# Reshaping a nanobody against a CHRD domain-containing protein

The starting design was a nanobody modelled against a CHRD domain-containing protein from Chitinophagaceae.

Target sequence: MKSTRLFFRNWMLLGMLALGTSLSGCYSNESDLADGTMLFRSTGSGAQERPTPVVTAASGSMTGRYEPQTRRFTYTISWNRLTGDPLMMHFHGPATPESVAPPVVTITGFPARTSGSVSQTVTLTEEQAQQLMNQQWYFNIHTPMYPAGEVRGHVMMGK

Starting nanobody: QVQLVESGGGLVQAGGSLRLSCTASGYIDDVLFEAWYRQAPGKERELVAAILDGGTIKYADSVKGRFTISRDNTKNTVSLQMDSLKPEDTAVYYCNAFGYSKRLGAEGNFWGQGTQVTVSS

The predicted pose of the binder on its target:
């Protein structure tokens, strides 16, 4: 699509502050704003790994916000009780919850700890944005014990 | 299908060196992870060295400065140079590769059969 990656702004390194929202089961928050922003979430587990589910005590989650006017996707990955420090993390697609797919976004900047979180902002291509909006992405976390992935979650729209 | 074959194991005195090689038979379009693991008797398998997606290299703390992982794309081979060997390096060493292949129709996670390394004191 755009051949212009003119200015590498540092926003990708800062993927932080978008998380001012509160996700409570008792009420909707600002995450349903009318400006066209789309909200995404995922709950990750070993049981969701494919083709072979993983038995692990580890868990993960993803929350994200997509801005259609800019194609910016700001997300947070959180994890607990991995069997080892994370080696790699990705968004993969296009996939269903039952299939596997190559990486489409590499997640960087995560601490090498068995529990932790990371936030980043990435500008999506048109194809990546379509995949995300069609709920064709999953995230996963690769660890030394499970190089093909220990924790996986399908990325779903928040509404 | 893809098979990984390790070679280069053997018996060596402490302080010596060995070079392990792992050659893939077959093709993986998009390799994301290539690694050497080891498993000593009575212990869990552990990651020794890895080449991650993007080319980043990671070593276990116990082998940093002594072991070097490298790839030769022309021979489709990943090697582990092991210098200053210690008796605690005694283990079966396994090659692992993970990636995506159009011929296999998706993901492939491949392990070799293992090669014994024995370091005598």
């Amino acid at each position: 699509m755009k051949s212009t990656r003119l200015f590498f702004r540092n926003w990708m390194l800062l993927g932080m502050l978008a998380l001012g929202t509160s996700l409570s089961g008792c009420y909707s928050n600002e995450s349903d704003l009318a400006d066209g922003t789309m909200l995404f979430r995922s709950t990750g587990s070993g049981a969701q790994e494919r083709p072979t589910p993983v038995v692990t005590a580890a868990s993960g989650s993803m929350t994200g916000r997509y801005e259609p006017q800019t194609r910016r996707f700001t997300y947070t990955i959180s994890w607990n009780r991995l069997t080892g420090d994370p080696l790699m993390m990705h968004f993969h697609g296009p996939a269903t919850p039952e299939s596997v797919a190559p990486p489409v976004v590499t997640i960087t900047g995560f601490p090498a700890r068995t529990s932790g979180s990371v936030s980043q902002t990435v500008t999506l291509t048109e194809e990546q944005a379509q995949q995300l909006m069609n709920q064709q992405w999953y995230f996963n976390i690769h660890t030394p014990m499970y190089p093909a992935g220990e924790v996986r979650g399908h990325v779903m729209m928040g509404k | 299908q893809v098979q990984l074959v390790e070679s280069g194991g053997g018996l060596v005195q402490a302080g010596g060196s060995l070079r392990l090689s792992c050659t893939a038979s077959g093709y993986i379009d998009d390799v994301l992870f290539e690694a050497w693991y080891r498993q000593a008797p009575g212990k869990e398998r552990e990651l020794v060295a890895a080449i991650l997606d993007g080319g980043t290299i990671k070593y276990a703390d116990s082998v940093k400065g002594r072991f070097t992982i490298s790839r030769d794309n022309t021979k489709n081979t990943v090697s582990l140079q092991m210098d200053s060997l210690k008796p605690e390096d005694t283990a079966v060493y396994y090659c692992n590769a993970f990636g995506y292949s159009k011929r296999l129709g998706a993901e492939g996670n491949f392990w070799g059969q293992g090669t014994q390394v024995t370091v005598s004191s």

All structures and binding outcomes here came from computed predictions, not measurements. Numbering is sequential along each chain and follows no antibody scheme.

The binder's Phe33 (CDR1), Leu52 and Lys58 (CDR2) and Leu47 (framework) gathered around the hydrophobic target pair Leu87 and Met88. Binder Asp53 hydrogen-bonded to target His90, and framework Tyr37 to the backbone of target Pro144. In CDR3, Phe98 lay against target His142 and Ala148, while Tyr100 rested on target His92 and the proline-rich stretch from Ala101 to Pro103. Each mutant was built from, and compared with, the best design so far, called the working design.

1. The first mutant changed Asp30 to Ile, Ala106 to Thr and Glu107 to Asn. Of these, only Glu107 had a steady contact, with target Val100. The result was expected to be a stronger binder and became the working design. Ile30 reached target Pro102, Asn107 stayed on Val100 and Thr106 grazed it, although binder Tyr100 lost a hydrogen bond to the target Ala101 backbone. Covering a proline and removing negative charges near a nonpolar loop may both have helped.

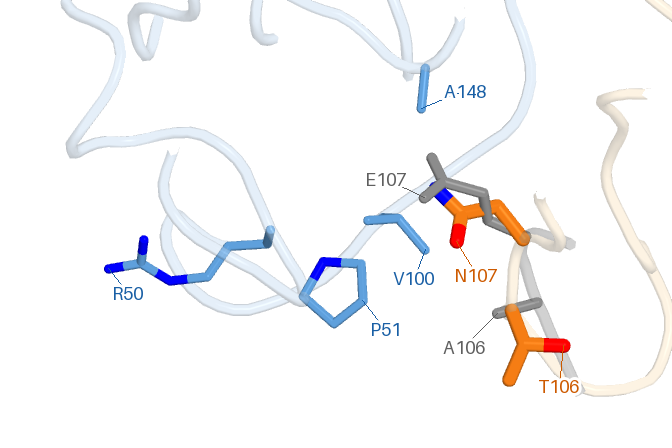
Glu107 to Asn and Ala106 to Thr, with old side chains gray, new ones orange, and target Arg50, Pro51, Val100 and Ala148 blue. The close-ups each come from a single predicted structure, whose polar contacts are dashed; the text follows the consensus of the predictions, so the two can differ.

2. Next came Lys58 to Tyr, Phe98 to Ile and Tyr100 to Met. The old residues touched target Leu87, Ala148, and His92 with the proline-rich loop, respectively. This mutant was expected to be a much weaker binder. Tyr58 kept Leu87 and Ile98 added target Pro147, but Met100 lost His92 and Pro103. Removing the flat rings from CDR3 was a plausible cause.

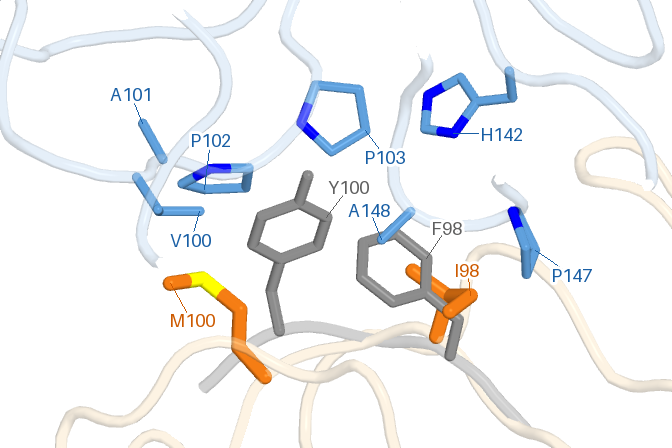
Tyr100 to Met and Phe98 to Ile, with target Val100 to Pro103, His142, Pro147 and Ala148.

3. Phe33 to Arg was combined with Leu52 to Met and Phe98 to Leu. Phe33 had spanned target Leu87, Met88 and Pro147, while Leu52 met Met88 and Phe98 met Ala148. A much weaker binder was expected. The nanobody could not be placed reliably, so its contacts were unknown, though a charged arginine would probably suit that hydrophobic patch poorly.

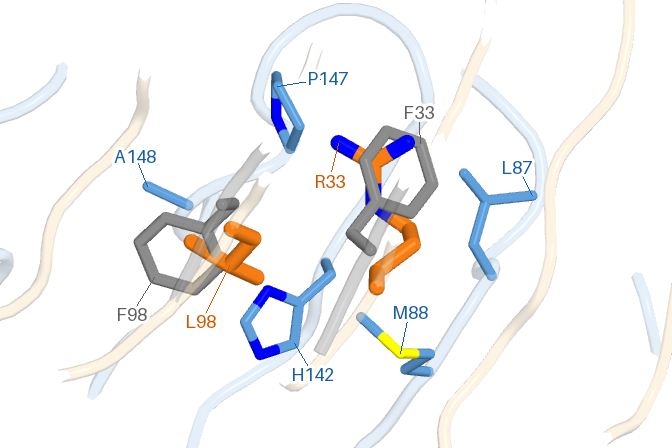
Phe33 to Arg and Phe98 to Leu, with target Leu87, Met88, Pro147 and Ala148.

4. This mutant carried Asp53 to Gly, Asn107 to Ile and Asn109 to Leu. Asp53 had contacted target Met88 and His90, and the asparagines touched target Val100 and Ala148, respectively. It was expected to be a weaker binder. Ile107 kept Val100 and Leu109 added target Pro147, but Gly53 held nothing steadily. The binder shifted, parting its Tyr100 from target His92 and its Ile30 from target Pro102. Losing the side chain at 53 may have loosened its seating.

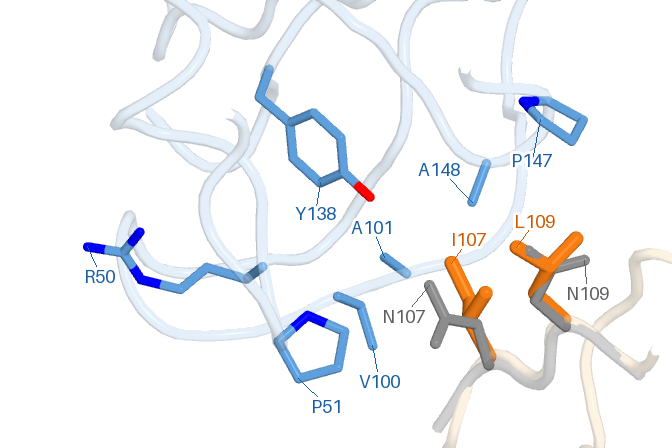
Asn107 to Ile and Asn109 to Leu, with target Val100, Pro147 and Ala148.

5. Phe33 to Tyr, Lys58 to Tyr and Asn96 to Asp followed. Phe33 had covered the hydrophobic patch, Lys58 lay on target Leu87, and Asn96 just brushed target Pro147. The expectation was a much weaker binder. Tyr33 lost Leu87, Tyr58 retained it and Asp96 remained marginal, while binder Asp53 stopped packing against target His90. These modest differences hardly explained the drop, though placing a hydroxyl and a charge near nonpolar surface might.

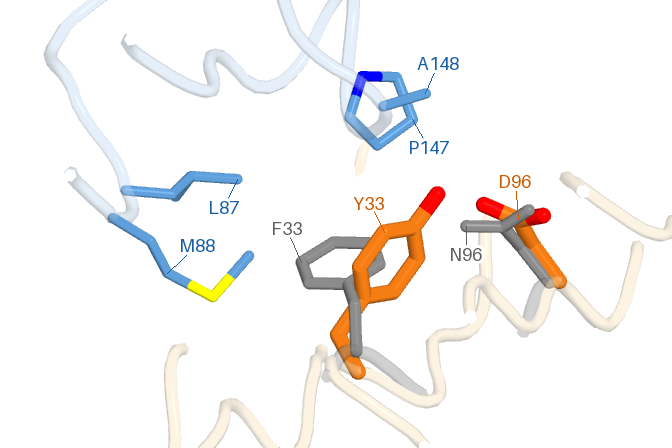
Phe33 to Tyr and Asn96 to Asp, with target Leu87, Met88 and Pro147.

6. Here the changes were Phe33 to Glu, Phe98 to Tyr and Gly105 to Ser. The phenylalanines had rested on the hydrophobic patch and target Ala148, and Gly105 skimmed target Val100. Together they were expected to give a weaker binder. Tyr98 added target His142, but Glu33 scarcely reached the patch, and the binder moved, taking its Ile30 off target Pro102. A carboxylate was probably a poor substitute for a nonpolar ring.

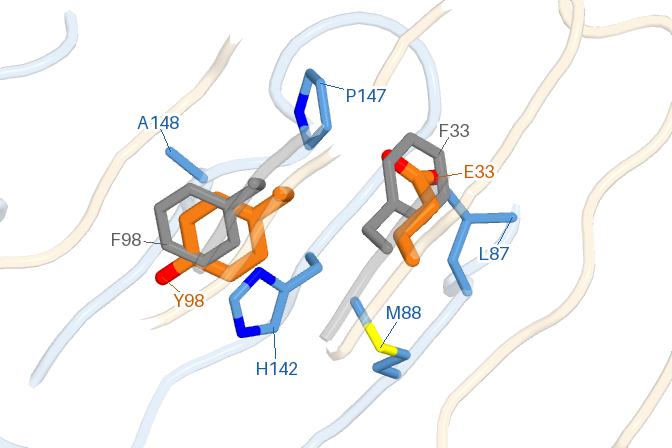
Phe98 to Tyr and Phe33 to Glu, with target Leu87, Met88, His142 and Ala148.

7. Phe33 to Pro, Lys58 to Arg and Tyr100 to Ala replaced residues touching the target's hydrophobic patch (33 and 58) and its His92 and proline-rich loop (100). The mutant was expected to be a far weaker binder. In an altered pose, Arg58 hydrogen-bonded to the target Pro86 backbone, but Pro33 kept only target Met88, and Ala100 only target Pro102. The new bond apparently could not repay so much lost packing.

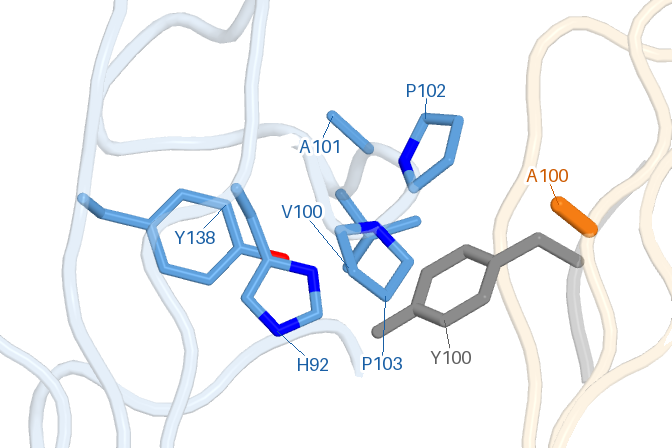
Tyr100 to Ala, with target His92 and Val100 to Pro103.

8. Within CDR3, Tyr100 to Gln joined Lys102 to Phe and Asn107 to Leu. All had touched the target loop, with Lys102 on Pro102 and Asn107 on Val100, and Tyr100 also held target His92. A weaker binder was expected. The nanobody shifted, Gln100 retained only Pro102, Phe102 found no steady partner, and Leu107 stayed on Val100. A flexible amide likely could not cover the surface as the ring had.

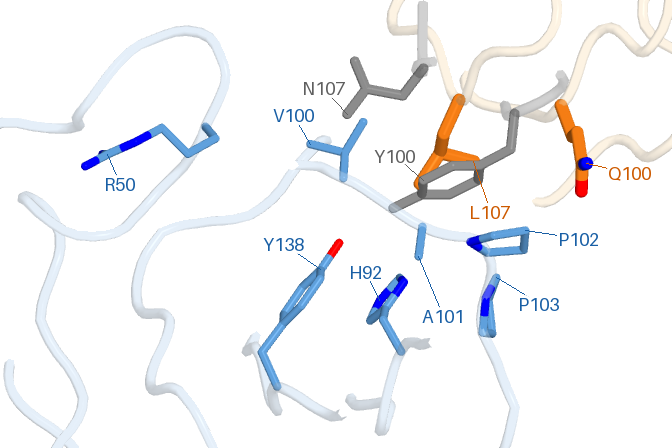
Tyr100 to Gln and Asn107 to Leu, with target His92 and Val100 to Pro103.

9. Ile30 to Leu, Asp53 to Met and Asn107 to Trp altered the partners of target Pro102, of Met88 and His90, and of Val100, respectively. This combination was expected to be a much weaker binder. Leu30 and Met53 made no lasting contact. Trp107 lay across target Ala101 to Pro103, and in the shifted complex binder Tyr100 lost target His92 and Ala101. The bulky indole may have competed with Tyr100 for the loop.

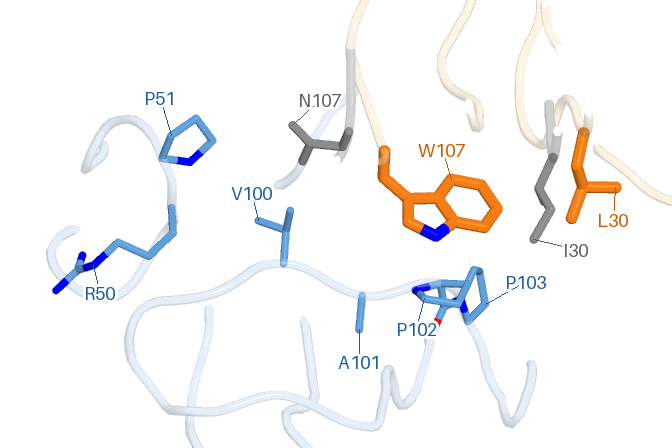
Asn107 to Trp and Ile30 to Leu, with target Val100 to Pro103.

10. Asp53 to Tyr came with Tyr100 to Ile and Gly105 to Phe. Asp53 and Tyr100 had hydrogen-bonded to target His90 and His92, respectively, and Gly105 had grazed target Val100. The prediction was for a much weaker binder. No trustworthy arrangement emerged, so contacts could not separate the effect of the lost ring from that of added bulk.

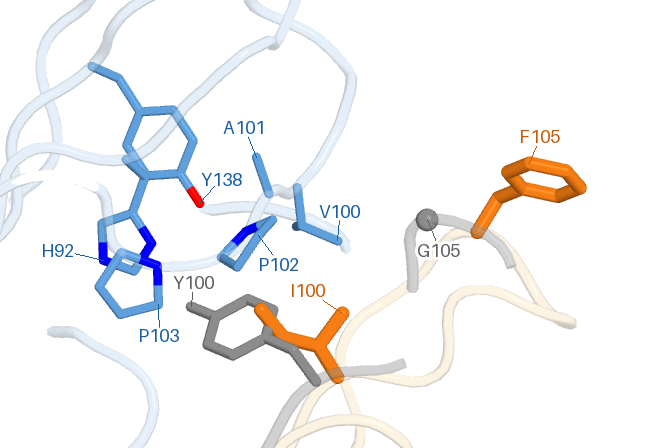
Tyr100 to Ile and Gly105 to Phe, with target His92 and Val100 to Pro103.

11. Phe33 to Trp, Phe98 to Trp and Asn107 to Ala changed residues lying on the target's hydrophobic patch, Ala148 and Val100, respectively. The result was expected to be a far weaker binder. Each kept those partners, and Trp98 also reached target His92. However, the nanobody moved, its Tyr100 leaving His92 and its Leu47 leaving target Leu87. The larger rings may have levered other residues away.

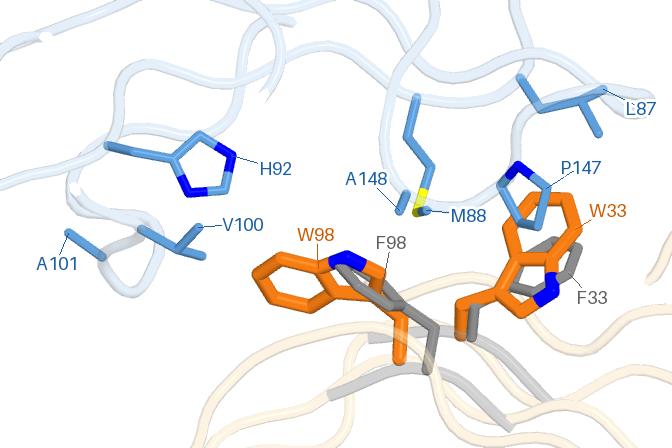
Phe33 to Trp and Phe98 to Trp, with target Leu87, Met88, His92, Pro147 and Ala148.

12. Another mutant combined Asp53 to Gly, Gly105 to Ala and Gly108 to Glu. Asp53 had held target Met88 and His90, Gly105 brushed target Val100, and Gly108 had no regular partner. It was expected to be a weaker binder. None of the new residues made firm contact, and the repositioned binder's Tyr100 lost target His92 and Pro103 while gaining Val100. Adding and removing glycines may have altered the loops' preferred shapes.

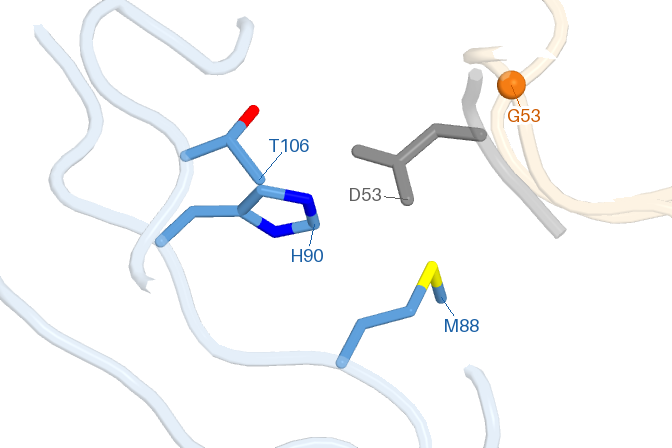
Asp53 to Gly, with target Met88, His90 and Thr106.

13. Phe33 to Leu, Lys102 to Arg and Asn109 to Leu replaced residues on the target's hydrophobic patch, Pro102 and Ala148, respectively. A stronger binder was expected, and all three changes entered the working design. Leu33 kept target Met88 and Pro147 but released Leu87, Leu109 settled on Pro147, and Arg102 only skimmed Pro102. Binder Tyr100 gained target Val100, while binder Asp53 lost Met88. The leucines may have fitted well together around Pro147, but no change was isolated, and Leu109 had also appeared in the unfavorable fourth mutant.

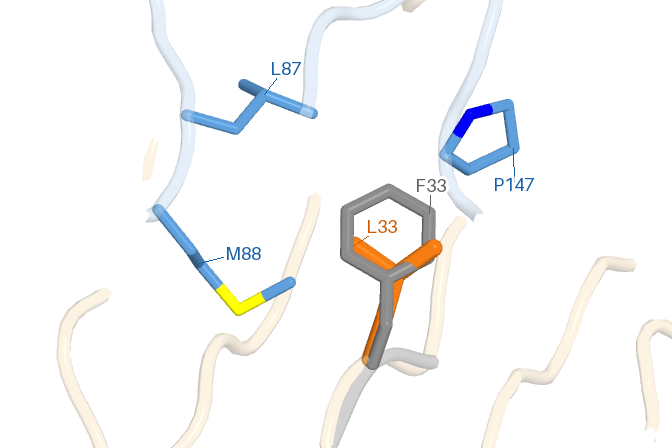
Phe33 to Leu, with target Leu87, Met88 and Pro147.

14. Leu32 to Ile, Tyr100 to Trp and Asn107 to Tyr were made on this new background. Leu32 had touched target Met88, His90 and Pro103, Tyr100 covered target His92 and the loop, and Asn107 met target Val100. This mutant was expected to be a weaker binder. The pose changed, with Ile32 losing His90 and Trp100 losing His92 and Pro103. Tyr107 hydrogen-bonded to His92 and the target Ala101 backbone, which apparently did not replace the original ring's fit.

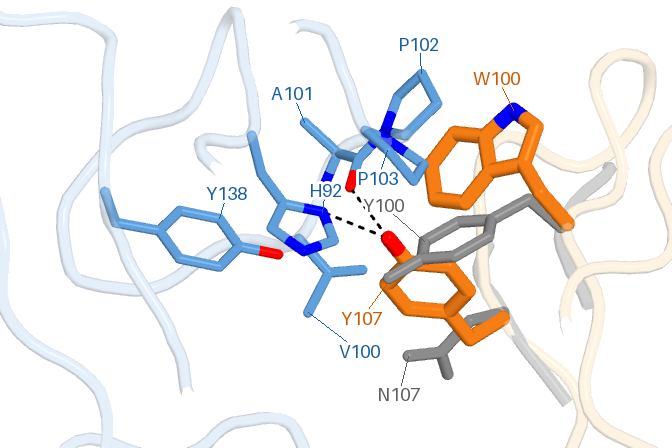
Tyr100 to Trp and Asn107 to Tyr, with the old binder overlaid on the new pose beside target His92 and Val100 to Pro103.

15. Ile30 to Met accompanied Asp53 to Lys and Tyr100 to Phe. Ile30 had rested on target Pro102, while Asp53 and Tyr100 hydrogen-bonded to target His90 and His92, respectively. The mutant was expected to bind about equally well, and the working design stood. Met30 kept Pro102, Lys53 had no steady contact, and Phe100 preserved all the tyrosine's packing. Both hydrogen bonds were gone, suggesting that ring packing mattered more, although opposing effects could have cancelled.

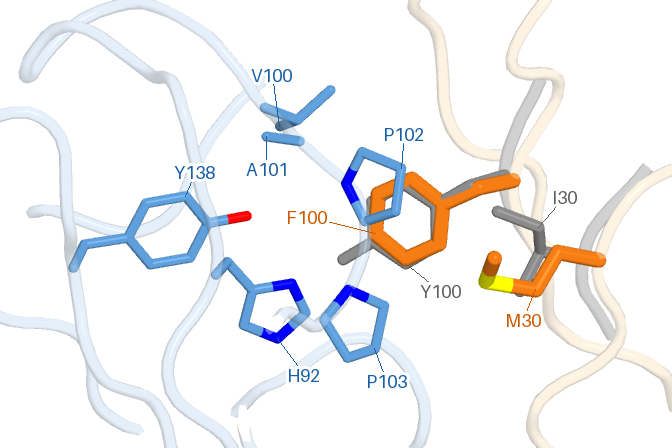
Tyr100 to Phe and Ile30 to Met, with target His92 and Val100 to Pro103.

The best design overall was mutant 13, carrying Asp30 to Ile, Phe33 to Leu, Lys102 to Arg, Ala106 to Thr, Glu107 to Asn and Asn109 to Leu. Its interface was confidently modelled, and it was expected to be a much stronger binder than the starting design.

Final nanobody: QVQLVESGGGLVQAGGSLRLSCTASGYIDIVLLEAWYRQAPGKERELVAAILDGGTIKYADSVKGRFTISRDNTKNTVSLQMDSLKPEDTAVYYCNAFGYSRRLGTNGLFWGQGTQVTVSS

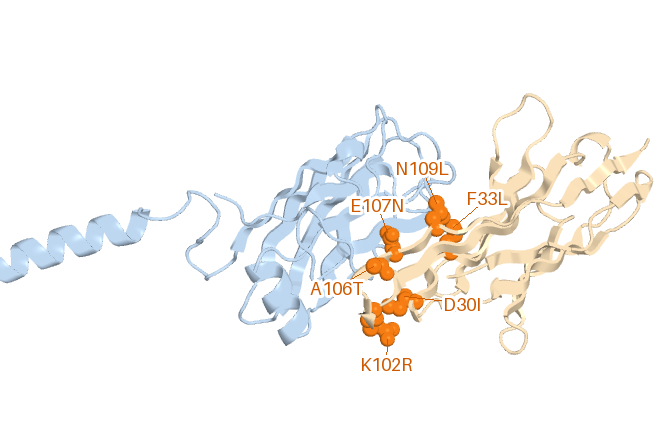
The whole final complex, with the target pale blue, the binder pale orange and side chains that differ from the start as orange spheres.

For this target, the predictions favored well-fitted nonpolar contact over added bulk, though changes always came in groups and each preference is an inference. At binder position 100, they favored a six-membered aromatic ring, Tyr or Phe, lying against target His92 and Val100 to Pro103. At 33, they favored Leu or Phe against target Met88 and Pro147, and at 98, keeping Phe by target His142 and Ala148.

Around that core, the favored binder had Ile30 on target Pro102 (Met seemed tolerated), a compact Asn107 on target Val100 and Leu109 on target Pro147. It retained Leu32, Tyr37, Leu47, Leu52 and Lys58 as supporting contacts. It also kept Asp53, whose hydrogen bond seemed dispensable in one combination.

The predictions disfavored mutants with charge, a hydroxyl or proline at binder position 33, glycine at 53, a nonaromatic residue at 100, or tryptophan at 33, 98, 100 or 107. Whenever the side chain at 100 came away from target His92, binding was predicted to weaken, whatever contacts formed elsewhere.